# Side-chain replacements in a minibinder against an Anaerotignum protein

The target is a dinitrogenase iron-molybdenum cofactor biosynthesis domain-containing protein from Anaerotignum.

Target sequence: MRLALLGGFLVRVAIPTRDGRIESVFSRAEEFTIYDVEIELVKSKVTAPLGGRELGSFLMEEAINVVICGKIRSGTRNIMRVKRVELLYGVTGNADDIMIRYLSGERLGNVDENAFWSNDGEGLE

Its site combines strands, loops and short stretches of helix, with both hydrophobic and charged side chains. The binder is a helical, 93-residue minibinder.

Starting design: SEEERLERIAEMQDRIAEEEFAAFMERAREIVEKSDVSPELKKQVMARAGQMGKLAALAAAREFEGKDDPEGMRRALQEAAEYILREVRELLQ

Co-folded model of the target and the binder:
């Protein structure tokens, strides 16, 4: 049964990827795989280049609600917060497998949101 | 100001989403705790219910962005909760 009364109950999840695997360092990402998700399943999937856009513009133009990624600097995490984009970081693996785990309710990423990734210095992003 | 109006709407919507999610999770917990399934399945069902509830909240936030319609948003979240709780009961059978 679908939740048609919400109208646009789709959530858009973006994972920075290379060859279907998460790009381990967020700033190295040249493209994102974007999943359109209903509450219980992925409806569609597309890979889109960042294309020289600033992150904030990309998030708004692609209507991203959630980003799942690997290592990411605290300054970049702040952009997610300001844009009201949910962020799960410190995640590794195949993007499609990550989405299966995400939908199952598995806790992805760091247990502590203040994990050491927040103090990774400029050289890492 | 329009900025102040939009901020008040967003704050009201955040409160509604938090209230409805908490109420939903309490209901889901009660159903799961009373079930006669393994502790592992209970944990899995609770994790999945929580994720579905979170996705519903994100979808509602997107649908109602900038709209001063608190009753509509609460109704939509309650409808989502009823749908998810039905799924929870089915997973426990």
């Amino acid at each position: 049964m679908r939740l048609a009364l919400l109208g646009g109950f789709l959530v858009r999840v973006a994972i920075p990827t290379r060859d279907g695997r998460i790009e381990s360092v967020f700033s190295r990402a040249e493209e994102f795989t974007i999943y359109d998700v209903e509450i219980e399943l992925v409806k569609s999937k597309v890979t889109a280049p960042l294309g020289g856009r600033e992150l904030g513009s990309f998030l708004m133009e692609e209507a991203i609600n959630v980003v799942i990624c690997g290592k990411i600097r605290s300054g970049t995490r702040n952009i997610m917060r300001v844009k009201r984009v949910e962020l799960l970081y410190g995640v590794t693996g195949n993007a499609d497998d990550i989405m299966i785990r995400y939908l199952s309710g598995e806790r992805l990423g760091n247990v502590d949101e203040n994990a050491f990734w927040s103090n990774d210095g400029e050289g890492l992003e | 100001s329009e900025e102040e109006r939009l901020e008040r709407i967003a704050e009201m919507q955040d409160r509604i989403a938090e209230e409805e999610f908490a109420a939903f999770m309490e209901r889901a917990r009660e159903i799961v705790e009373k079930s006669d399934v393994s502790p592992e399945l209970k944990k899995q069902v609770m994790a999945r219910a929580g994720q579905m509830g979170k996705l519903a909240a994100l979808a509602a936030a997107r649908e109602f962005e900038g709209k001063d319609d608190p009753e509509g948003m609460r109704r939509a979240l309650q409808e989502a909760a009823e749908y998810i709780l039905r799924e929870v009961r089915e997973l426990l059978q």

Initially, binder helix 2 lies against target F9, V11, I39 and Y102, helix 3 meets the target's N-terminus and E40, and helix 1 forms a salt bridge with target R84. Every structure and outcome below is a model's prediction, plausible but untested by experiment. Each variant is made from the running best, beginning with the starting design.

## E79S

Binder E79, on helix 3, only grazes target L3 and L5. Serine scores about level with the start and is not kept. The pose shifts, leaving a faint contact with target L5, so the glutamate probably contributes little.

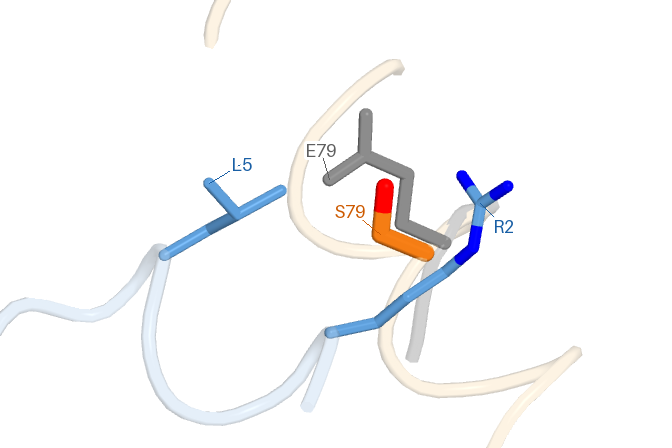
E79S beside target R2 and L5, with the old side chain gray, the new one orange and target residues blue. In every panel, a dashed line is a polar contact in that particular model; the discussion ignores those that don't recur across predictions.

## L55S

Binder L55, on helix 2, rests against target V11, I39 and Y102. Its replacement with serine underperforms severely in silico and is dropped. The model cannot place this variant reliably. A small polar side chain probably leaves the hydrophobic patch uncovered.

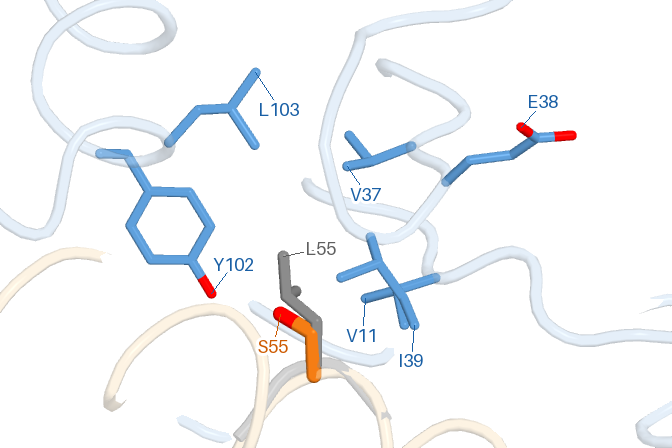
L55S laid onto the earlier design's pose, with target V11, V37, E38, I39, Y102 and L103.

## Q44N

On binder helix 2, Q44 brushes target S104. The predicted effect of shortening it is neutral, and glutamine stays. Asparagine keeps that light contact. As the pose shifts, binder R48 gains hydrogen bonds to the backbone of target E38 and I39, while binder Q51 loses contacts with target Y102 and L103. These changes may cancel.

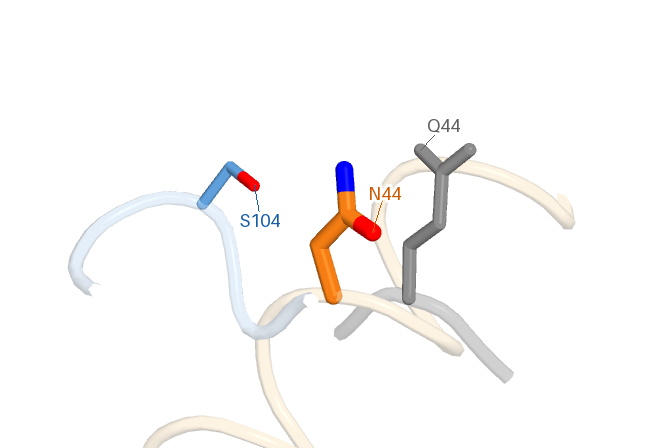
Q44N next to target S104.

## A76L

Binder A76, on helix 3, sits against target L6. Leucine scores neither clearly above nor below the start and is set aside. It contacts target F9 instead, and binder A57 reaches target W117. Exchanging hydrophobic partners apparently brings little.

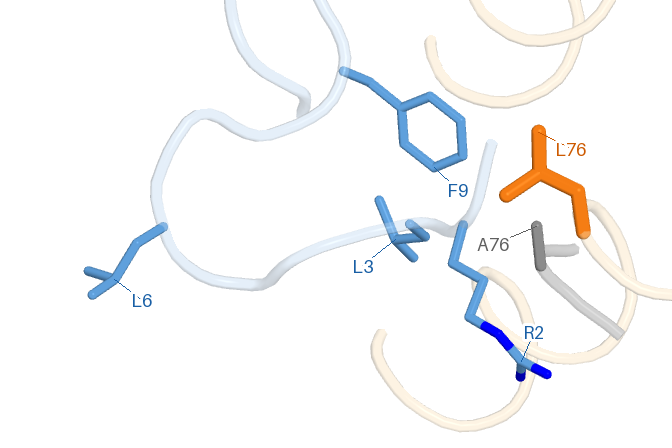
A76L with target R2, L3, L6 and F9.

## R48D

Binder R48, on helix 2, lightly touches target E40, L103, S104 and G105. Aspartate makes a far poorer predicted binder, so arginine remains. No dependable pose emerges. Repulsion from target E40 is a plausible cause, since charge can matter even without close packing.

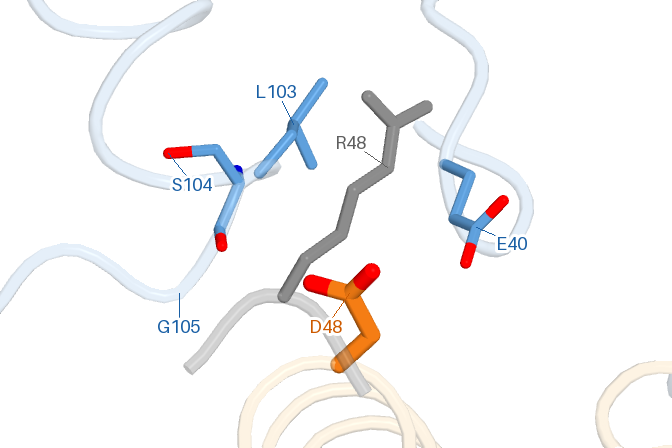
R48D with target E40, L103, S104 and G105.

## A61R

Binder A61, on helix 2, has no persistent contact with the target. With arginine, the design scores far above the start and becomes the running best. The longer side chain forms a salt bridge with target E86, which seems to outweigh its closeness to the like charge of target R84.

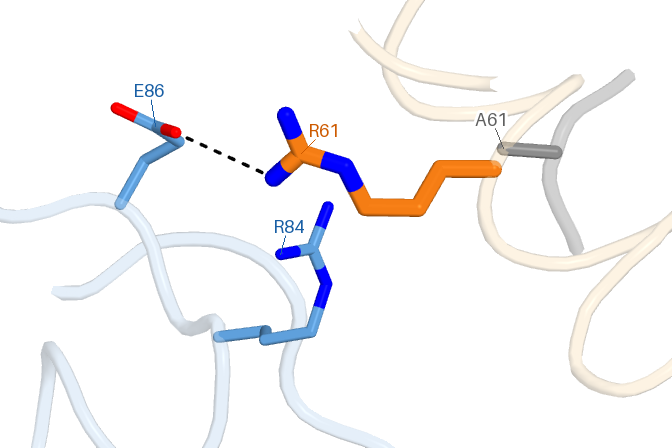
A61R with target R84 and E86.

## E87I

On binder helix 3, E87 also lacks a steady partner. Isoleucine outperforms the running best in silico and is carried forward with A61R. It lies against target E40, although binder A76 loses contact with target L6. The gain may come from the new packing, from removing a negative charge near target E40, or both.

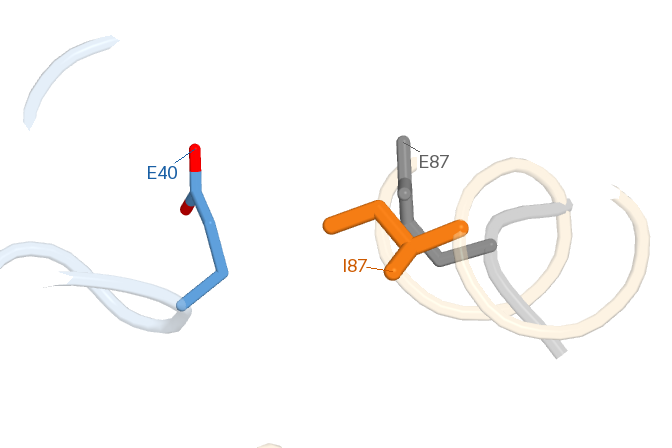
E87I beside target E40.

## E63Q/E79S

In the running best, binder E63 on helix 2 has no stable contact, while binder E79 leans on target L3. Together the replacements have no clear predicted effect, and neither is kept. Binder Q63 skims target F9, and S79 disengages. In the shifted pose, helix 2 gains packing against target F116 and W117, perhaps offsetting that loss.

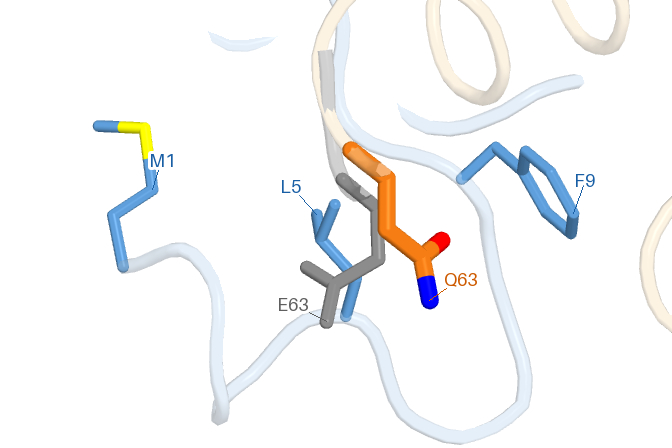
E63Q with target M1, L5 and F9.

## D14E

Binder D14 supplies helix 1's salt bridge to target R84. Glutamate scores on a par with the running best, which is unchanged. The pose moves and the bridge disappears, suggesting that this pairing is dispensable here.

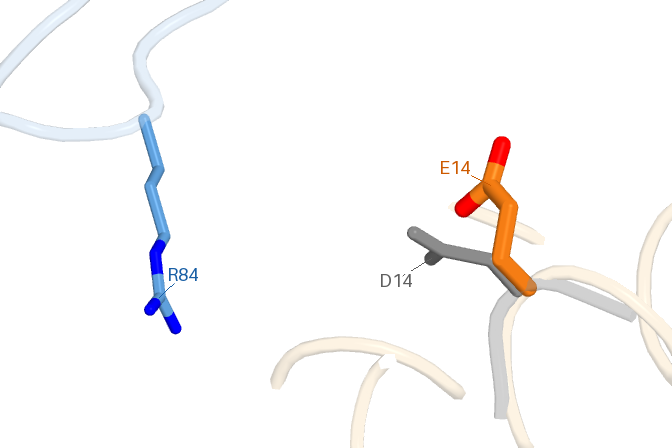
D14E with target R84.

## R48Y

Binder R48 now hydrogen-bonds to the backbone of target E40, and its own backbone bonds to that of target S104. The predicted effect of tyrosine is strongly negative, and it is discarded. The ring only grazes its target neighbors, and both bonds vanish, as does the bond from binder Q51 to the backbone of target Y102. New contacts with target F116, W117 and D120 do not compensate. A rigid, neutral ring seems a poor substitute for a flexible cation.

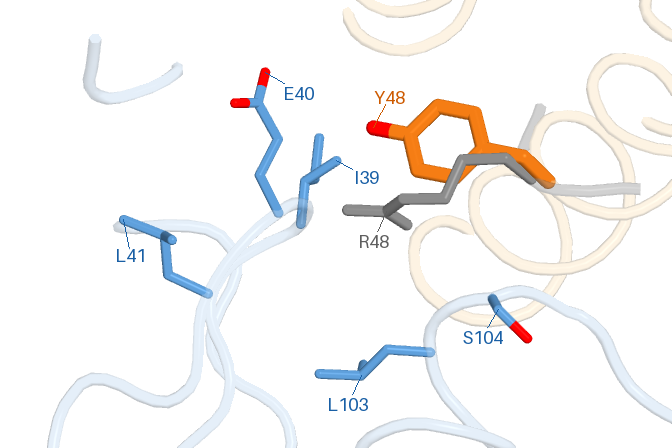
R48Y with target I39, E40, L41, L103 and S104.

## A80M

Binder A80, on helix 3, touches target F9. Methionine performs much like alanine in silico and is not adopted. It additionally reaches target I39, while the pose shifts and helix 2 gains packing against target F116 and W117. The contacts do not explain why no benefit follows.

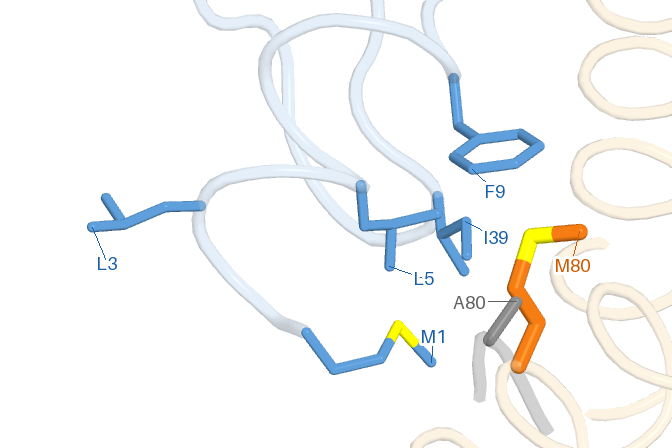
A80M with target M1, L3, L5, F9 and I39.

## R48S/A56H

Binder R48 bonds to the target backbone at E40 and S104, and binder A56, also on helix 2, rests on target F9. This variant scores far below the running best and is dropped. Serine hydrogen-bonds to target E40 and histidine meets target I39, but in the shifted pose binder Y83 loses target E40 and binder I84 loses target I39. Lost charge or added bulk could be responsible, as neither replacement is tested alone.

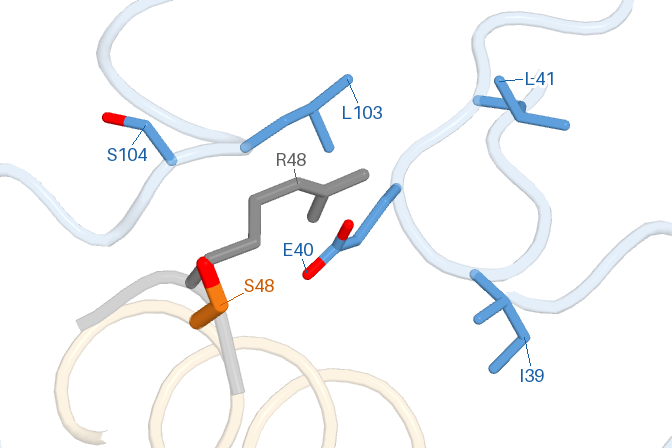
R48S with target I39, E40, L41, L103 and S104.

## R48K

Lysine takes the place of binder R48, the hydrogen-bond partner of target E40 and S104. It makes a comparable predicted binder, and arginine is retained. Lysine touches this region only lightly, without either bond, while binder L58 gains contact with target E86. Alongside aspartate, tyrosine and serine, this suggests that a long, positive side chain matters more than those particular bonds.

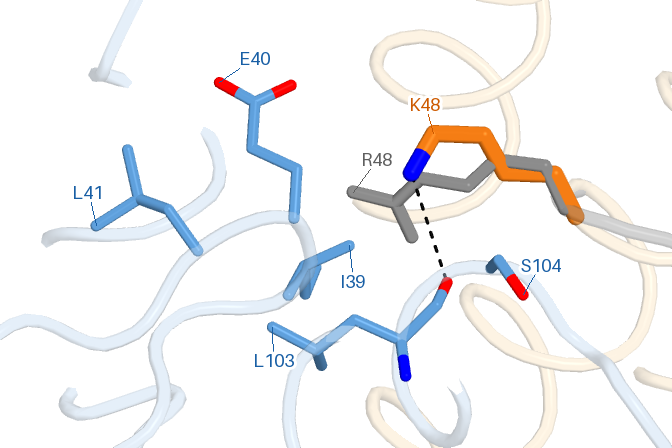
R48K with target E40 and nearby I39, L41, L103 and S104.

## L55I/A80L

Binder L55 covers target V11, I39 and Y102, and binder A80 meets target F9. The predicted effect of the pair is positive, and both join the running best. Isoleucine keeps leucine's partners and adds target V37, while binder L80 spans target L5, F9 and I39. The pose shifts, bringing binder E63 and A76 onto target F9 and binder R62 near the like-charged target R12. Fuller hydrophobic packing is a likely reason, though neither replacement can be credited separately.

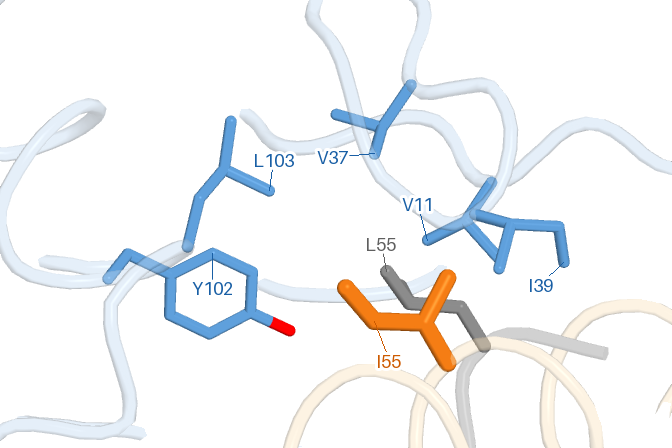
L55I with target V11, V37, I39, Y102 and L103.

## I55R

Binder I55 nestles among target V11, V37, I39 and Y102. Arginine underperforms by a wide margin in silico and is rejected. It hydrogen-bonds to the backbone of target I39 but loses target V37. Binder A47, R48 and Q51 also lose contacts with target G105, S104 and Y102, respectively. Placing a charge on this hydrophobic patch is probably costly.

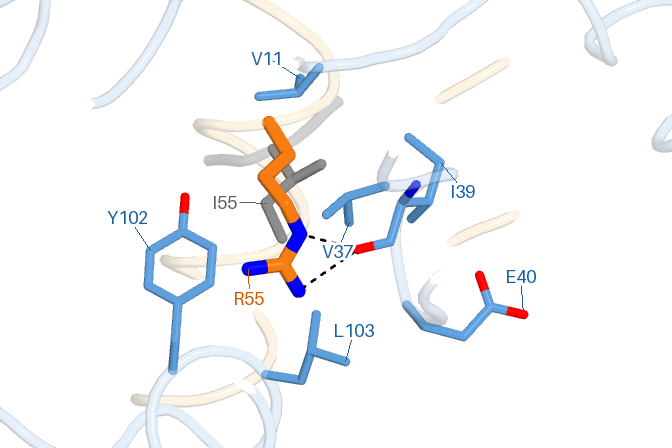
I55R with target V11, V37, I39, E40, Y102 and L103.

## I55H

Histidine replaces binder I55 against the same hydrophobic patch. The variant scores below the running best, so isoleucine stays. The ring keeps all the packing partners and adds hydrogen bonds to target Y102 and the backbone of target I39. However, binder Q51 and Y83 lose their bonds to target Y102 and E40, respectively. As with serine and arginine, polarity appears ill suited here.

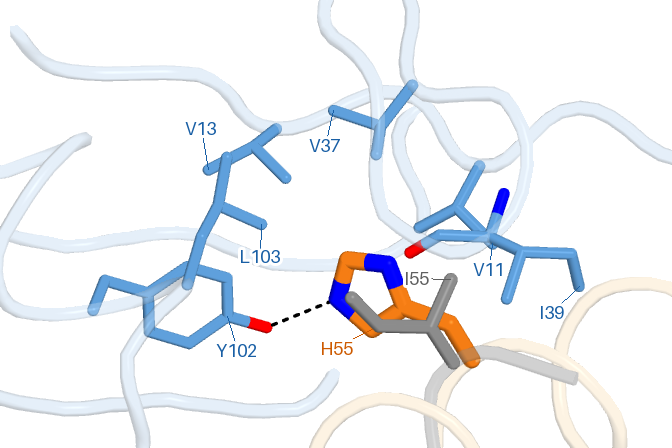
I55H with target V11, V13, V37, I39, Y102 and L103.

## L55I/A61R/A80L/E87I

The best design overall carries these four replacements. It scores far above the start, and its interface is predicted with confidence.

Final sequence: SEEERLERIAEMQDRIAEEEFAAFMERAREIVEKSDVSPELKKQVMARAGQMGKIAALAARREFEGKDDPEGMRRALQELAEYILRIVRELLQ

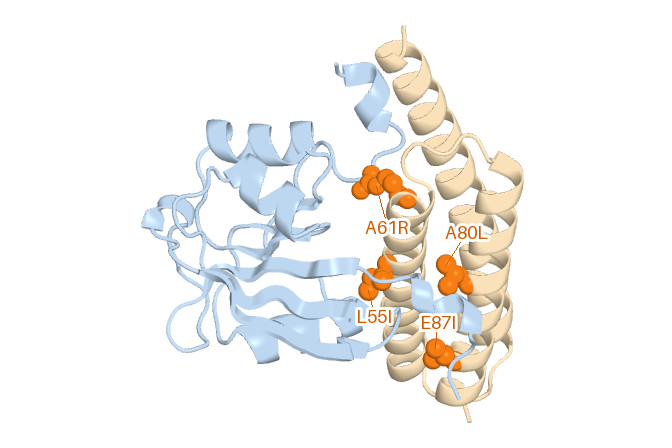
The final complex, with the target pale blue, the binder pale orange and side chains that differ from the start as orange spheres.

## What the target wants

The predictions favor a hydrophobic center. Binder position 55 suits isoleucine or leucine against target V11, I39 and Y102. Leucine at binder position 80, covering target L5, F9 and I39, is favored in combination with I55.

Around that center, they favor arginine at binder position 61 to pair with target E86, and arginine or lysine at 48, near target E40. Isoleucine is preferred to glutamate at binder position 87, which also faces target E40. Binder Q51 and Y83 are never replaced, but their hydrogen bonds to target Y102 and E40 may be worth preserving, since several poorer predicted binders lose one or both.

The predictions argue against polar or charged residues at binder position 55, removing the positive charge at 48, and placing acids near target E40. Extra contacts alone are an unreliable guide: several variants gain packing against target F116 or W117 without scoring any higher.